# Minibinder substitutions against a Cyanobium metallopeptidase

The target is a reprolysin-like metallopeptidase, or possibly one domain of it, from an unclassified Cyanobium.

Target sequence: MSIAISAITSQKWAEDLRRFSGHDRVVNYWLADSGERQSLGMSGREVKYIRKVFDRLDQITGLDFEEKDSRAKSDIDFYCVDSLNGNAIGVATSNRSWYDIEWVDRLGGELARIEAWVIAHEIGHTLGLDHPNSKPYDRRYDTMDTIMSYNYTGFRGFTDSDAAALQSLWS

Starting 63-residue binder: MYELKLNKEQRRKAFKKAVKELIEDFLEDFLEKGGKKSDEEFIEDFFKLLKRIGKFMELFGLI

This is the structural model for those sequences.
Amino acid sequence: MSIAISAITSQKWAEDLRRFSGHDRVVNYWLADSGERQSLGMSGREVKYIRKVFDRLDQITGLDFEEKDSRAKSDIDFYCVDSLNGNAIGVATSNRSWYDIEWVDRLGGELARIEAWVIAHEIGHTLGLDHPNSKPYDRRYDTMDTIMSYNYTGFRGFTDSDAAALQSLWS
Amino acid sequence: MYELKLNKEQRRKAFKKAVKELIEDFLEDFLEKGGKKSDEEFIEDFFKLLKRIGKFMELFGLI
Repeated sequence: MSIAISAITSQKWAEDLRRFSGHDRVVNYWLADSGERQSLGMSGREVKYIRKVFDRLDQITGLDFEEKDSRAKSDIDFYCVDSLNGNAIGVATSNRSWYDIEWVDRLGGELARIEAWVIAHEIGHTLGLDHPNSKPYDRRYDTMDTIMSYNYTGFRGFTDSDAAALQSLWS
Repeated sequence: MYELKLNKEQRRKAFKKAVKELIEDFLEDFLEKGGKKSDEEFIEDFFKLLKRIGKFMELFGLI
């Protein structure tokens, strides 16, 4: 079921990211190595996947995404962790001037489709996507309608509705 | 802060779908590459699959 783009957008997180990045349409990101805080480190497959997600987002939004070699230069920090509070499987956190993304890694060097979904879902939040009408459990929608739903039925990247919402936030 | 916390019904459905996807991916790889792998490589891949399913059982609160 297609979903209206207004139902899955959050202007606040998009506005905050514009501010974090200095209003120059360049968003910096950083991938934590093993030992950085609670990070387990990332496999080559996870790193390649995150880069591919940002390449796709460049095409959708027209933003430039630049990988940085240090946390201090980054707007969006990525951490692969062993566990999160309350059995969360992913978290996007606002820290006044940057975002953190964390996800629980169960496969080490492999990347299951559901793990790829979690990572893309949290990146979506940092770019201004939000849960369907603020109701992630809404049974009318699943992840093939928008990756922002919690009703996991598979994952093939940002849906058409996701892409339209991102275009609306960033045009 | 956005925390991705599935409710009980969503965890059950997500686990079933995720395991089905793991098995499908394993079988697809086996059908594509099976004749090129040694018995030892296949056994390693199979035990990796079992470990991944077990990790998903923990992640989704089934054990």

The site comprised a target strand (I89 to S94), a helix (R113 to H125) and surrounding loops bearing L107, Y137, Y150 and Y152. The binder laid its short N-terminal strand along the target strand and made further contacts through two helices. All structures and outcomes here were computed, and none was confirmed by experiment. Each candidate was built from, and compared with, the incumbent, the best design up to that point.

## 1. E3I, L4I, A14F, K55Q

Predicted binding was much weaker. Binder I3 and I4 preserved the strand contacts, F14 reached target W117, and Q55 hydrogen-bonded to target D105. However, binder L6 and Q10 lost touch with target Y150. The bulky F14 or the branched I4 may have disturbed the fit nearby.

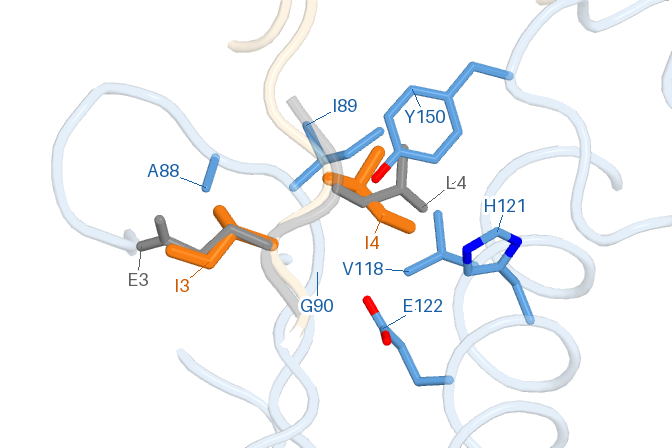
L4I and E3I near target I89, H121 and Y150, with old side chains gray, new ones orange and target residues blue. Each close-up shows one of several predicted models, with close polar atoms joined by dashes; a bond that most other predictions lack is treated as absent in the text.

## 2. A14M, D25E

This pair brought a large predicted loss. Where binder A14 had only grazed the target, methionine pressed against I114, W117 and Y152. Binder E25 retained the salt bridge to target R113, but E24 lost its own, and Q10 lost its hydrogen bond to target N151. Enlarging position 14 may have displaced the first helix.

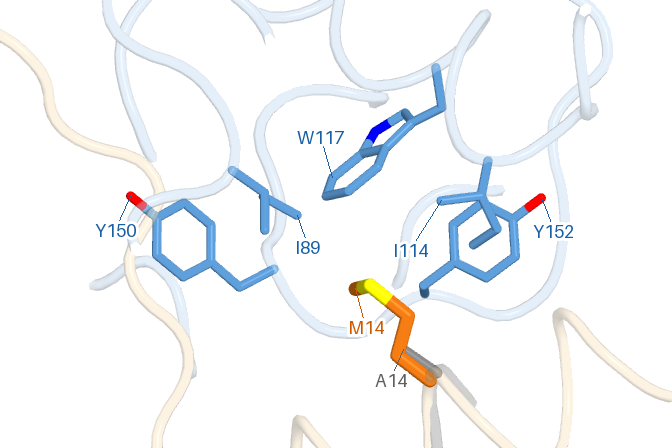
A14M beside target I114, W117 and Y152.

## 3. N7E, Q10L

Predicted binding was essentially unchanged, and the incumbent stayed. Both binder positions still rested against target Y137. Leucine gave up Q10's hydrogen bond to target N151, suggesting that this bond was dispensable or that its loss was offset.

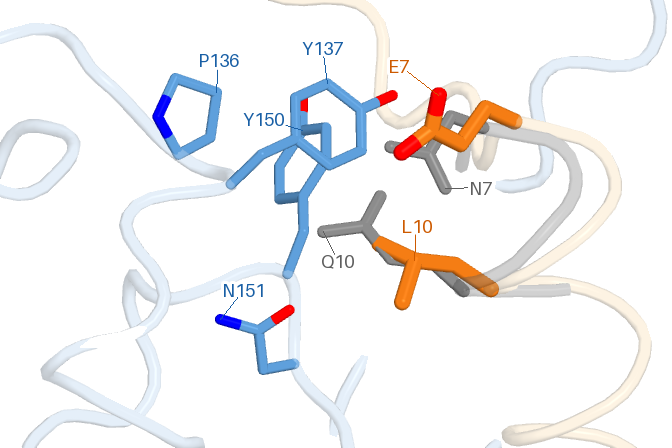
Q10L and N7E near target Y137, Y150 and N151.

## 4. K5N, L6F, N7E, A14I

The modelled interaction got weaker. Binder F6 added target W117 to its neighbors, and the backbone hydrogen bond to target Y137 moved from binder position 5 to 7. Binder Q10 lost target Y150 and N151, so larger side chains at 6 and 14 may have shifted this corner.

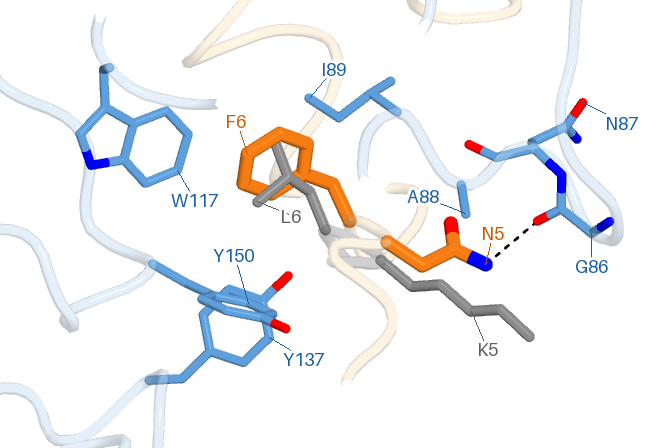
K5N and L6F near target A88, W117 and Y137.

## 5. L4F, A18Y, R52Q, F60A

The candidate was expected to be a far weaker binder, and it had no reliable placement on the target. Binder L4 had occupied a pocket lined by target I89, W117, V118, H121 and Y150, while A18 and F60 both touched target I114. Crowding at 4 or 18, or a gap at 60, could have been responsible.

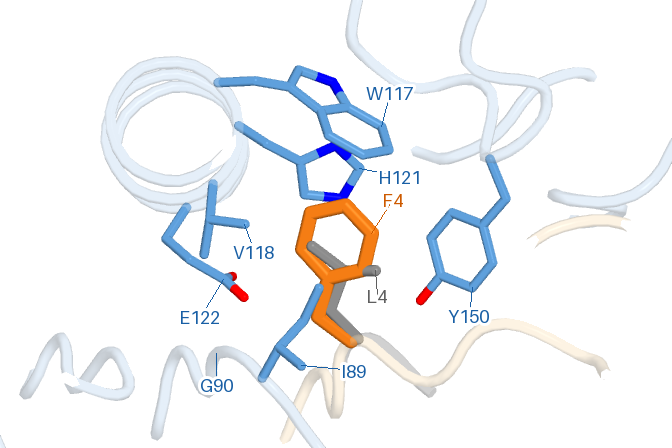
L4F among target I89, W117, V118 and H121.

## 6. L4E, L6E

These substitutions were predicted to impair binding severely, leaving the binder's position uncertain. Both binder leucines had lain against target I89 and Y150. Burying carboxylates in such nonpolar surroundings costs them their hydration, a likely reason for the result.

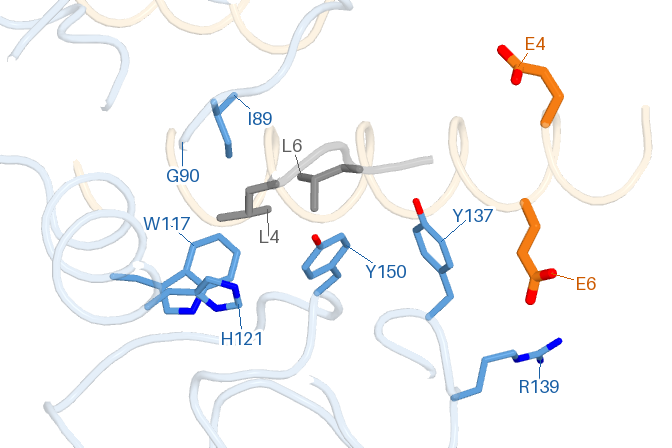
L4E and L6E, laid onto the earlier design's pose, near target I89, W117 and Y150.

## 7. L4F, K5A, A14E, D25N

Predicted binding fell steeply, and no dependable complex emerged. Phenylalanine at binder position 4 again accompanied a large loss, consistent with a pocket unsuited to a ring. But A14E also put charge near target I114, and D25N removed a charged partner of target R113.

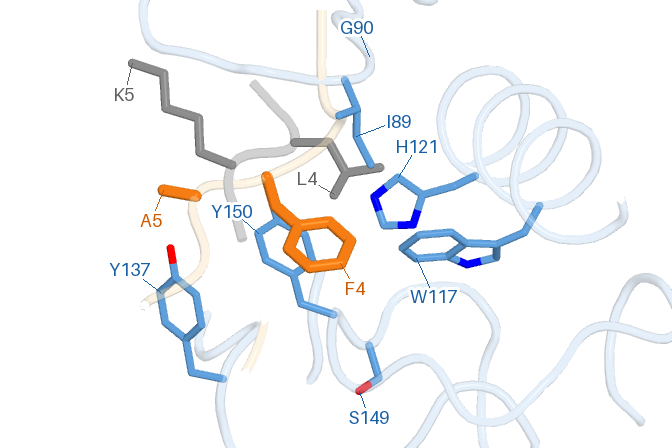
L4F and K5A, laid onto the earlier design's pose, near target I89, H121 and Y137.

## 8. E21F, K55R

The modelled interaction became far weaker, with no trustworthy binding arrangement. Binder E21 had hydrogen-bonded to target Y152 beside the positive R113, a role phenylalanine cannot fill. Binder K55 had only brushed target R106, making E21F the likelier cause.

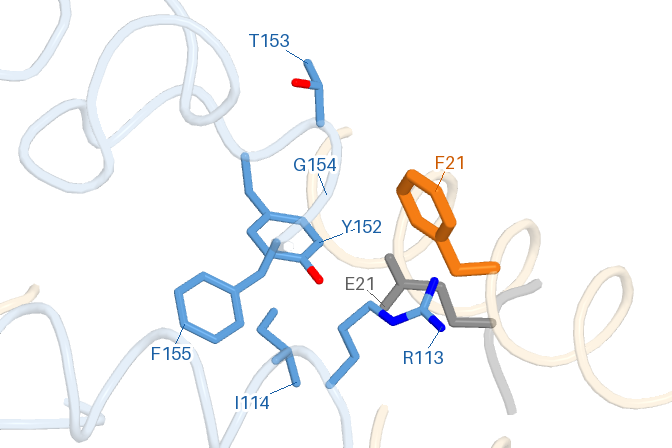
E21F beside target R113, Y152 and F155.

## 9. K17V, K55G

The result was a predicted gain, and this candidate became the incumbent. Binder V17 kept lysine's contacts with target Y152 and T153, G55 hardly met the target, and R52 gained a hydrogen bond to the backbone of target E110. Removing positive charge near target R106 and R113 may have helped, though the contacts offered little explanation.

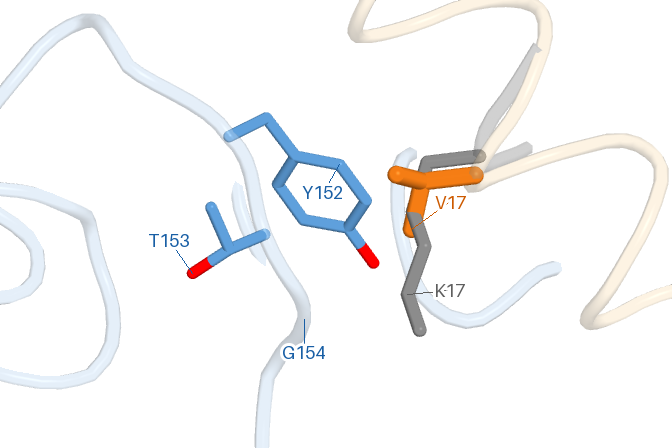
K17V beside target Y152, T153 and G154.

## 10. Y2P, N7T, V17A, F56V

Predicted binding was weaker. Binder Y2 had touched target W13, H125 and H131, and hydrogen-bonded to D130 and the A92 backbone. Proline, which has no backbone NH to donate, lost those bonds and nearly all contact. Binder V56 also withdrew from target A112, I114 and E115, so the causes may have been several.

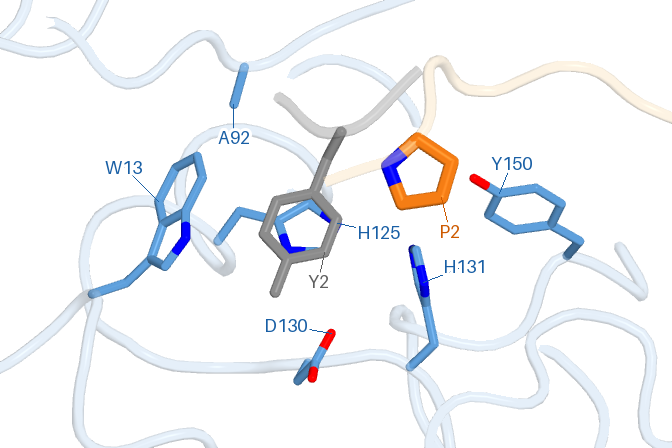
Y2P near target W13, A92, H125 and H131.

## 11. L4A, F56I

This candidate was expected to be a weaker binder. Binder A4 held its backbone hydrogen bonds to target I89 and G90 but no longer reached W117, V118 or H121, suggesting that strand pairing could not replace a filled pocket. Binder I56 meanwhile traded phenylalanine's contacts for target L107.

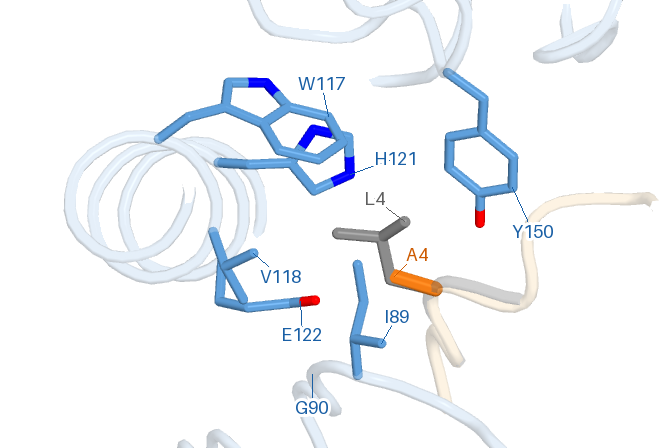
L4A among target I89, G90, W117 and H121.

## 12. E9L, E21R, E24D, F56L

Together these gave a predicted loss. Binder R21 placed positive charge next to target R113, whose salt bridges to binder positions 24 and 25 disappeared. Binder L9 gave up a salt bridge to target R139, and L56 moved to target L107. Poorer charge matching was a plausible cause.

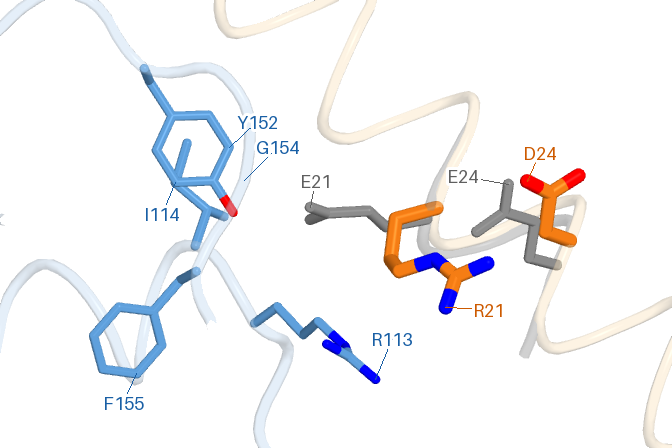
E21R and E24D near target R113 and Y152.

## 13. L4S, E21P

Predicted binding was far weaker, and the binder could not be placed with confidence. Serine is small and polar for the pocket around binder position 4. Proline at 21 removed the side chain that bonded to target Y152 and could also have bent the binder's first helix.

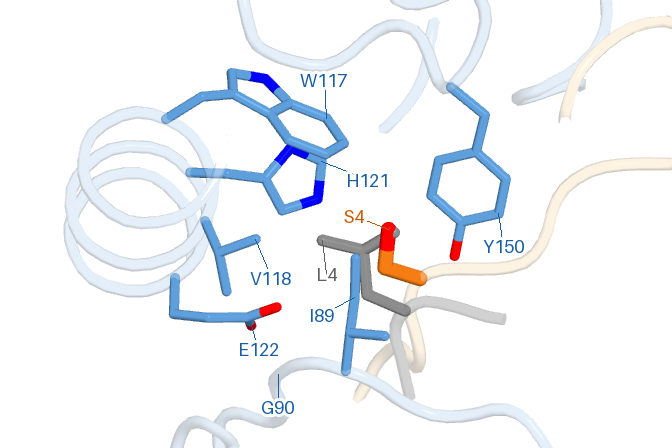
L4S among target I89, W117, V118 and H121.

## 14. Y2T, Q10H, R52M, F56V

The set was predicted to improve binding and became the incumbent, retaining K17V and K55G. Binder T2 let go of target D130 and H131 but, unlike proline, kept the A92 backbone bond and contact with W13 and H125. Binder H10 both hydrogen-bonded to and leaned against target N151. Binder M52 spread over target L107, E110 and A112, with V56 also on L107, which may have suited this partly nonpolar loop. No single substitution could be credited, and F56V had also been in candidate 10.

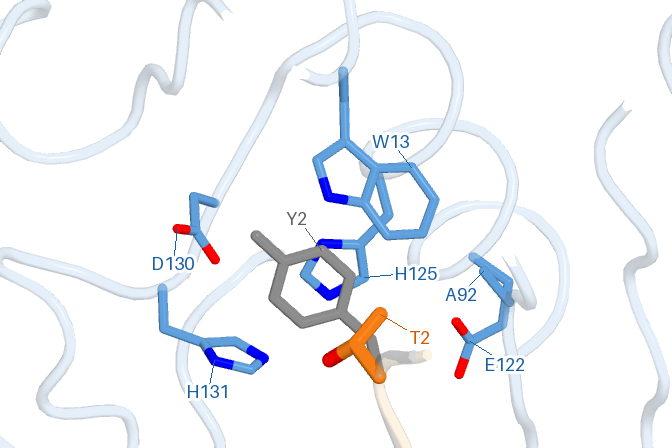
Y2T near target W13, A92 and H125.

## 15. T2H, E21L, K48Y, L59Q

A large predicted loss followed. Binder H2 matched threonine's contacts, but L21 lost the hydrogen bonds to target Y152 and the F155 backbone. Binder Y48 exchanged a salt bridge with target E110 for a hydrogen bond, and Q59 pulled away from target I89. Both polar anchoring and hydrophobic burial appeared to suffer.

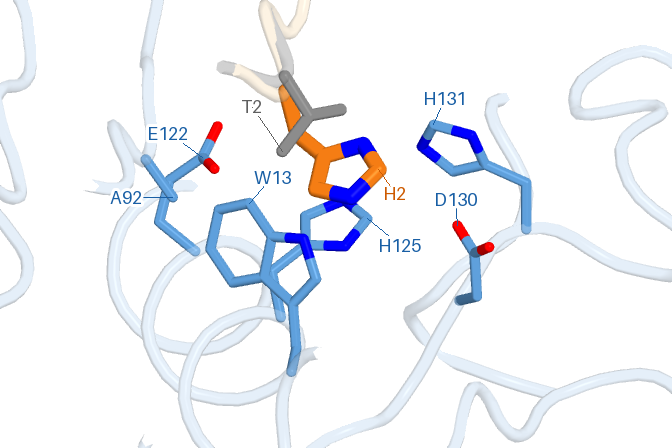
T2H beside target W13, A92 and H125.

## 16. T2H, H10Y, A18T, L59W

The modelled interaction got much weaker. Binder W59 extended to target I114, E115 and V118, while T18 stayed on I114. Binder Y10 lost the hydrogen bond to target N151, and E21 lost its bond to target F155. Tryptophan may have wedged the helices out of place, although T2H, shared with candidate 15, could not be excluded.

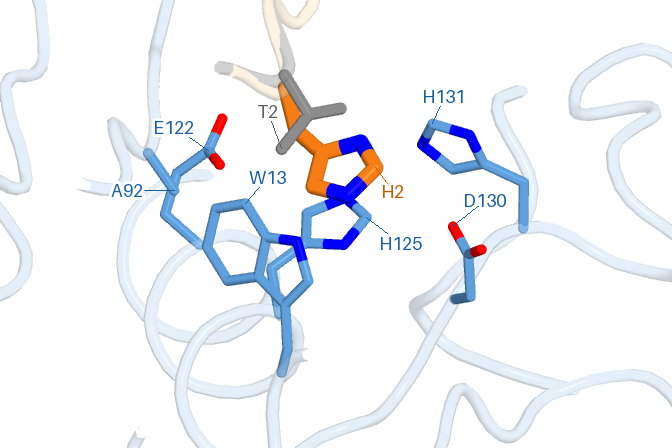
T2H near target W13, E122 and H125.

## The best design and what the target wants

Candidate 14 was the best overall, with a confidently modelled interface and stronger predicted binding than the start. It carried Y2T, Q10H, K17V, R52M, K55G and F56V.

Final binder: MTELKLNKEHRRKAFKVAVKELIEDFLEDFLEKGGKKSDEEFIEDFFKLLKMIGGVMELFGLI

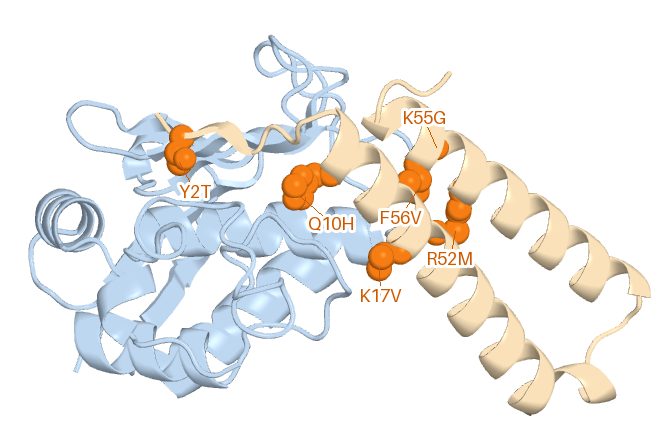
The final complex, with the target pale blue, the binder pale orange and side chains changed from the start as orange spheres.

Because substitutions always came in groups, preferences at single positions remain inferences. The predictions favored a binder strand paired with target I89, G90 and A92, with leucine at position 4 filling the pocket by target W117, V118 and H121. Every candidate that replaced this leucine fared worse. Binder position 2 accepted threonine, which preserved the backbone pairing.

On the binder's first helix, the predictions favored a small alanine at 14 and glutamate at 21, bonded to target Y152, with an acidic neighbor such as D25 facing target R113. Position 10 was more tolerant. On the second helix, they favored moderately sized hydrophobic side chains: M52 and V56 against target L107, and L59 against target I89 and V104.

The features to avoid were proline in the binder strand, charge or a changed shape in the leucine pocket, added bulk at binder positions 14 or 59, and positive charge facing target R113. Extra contacts alone did not ensure a predicted gain.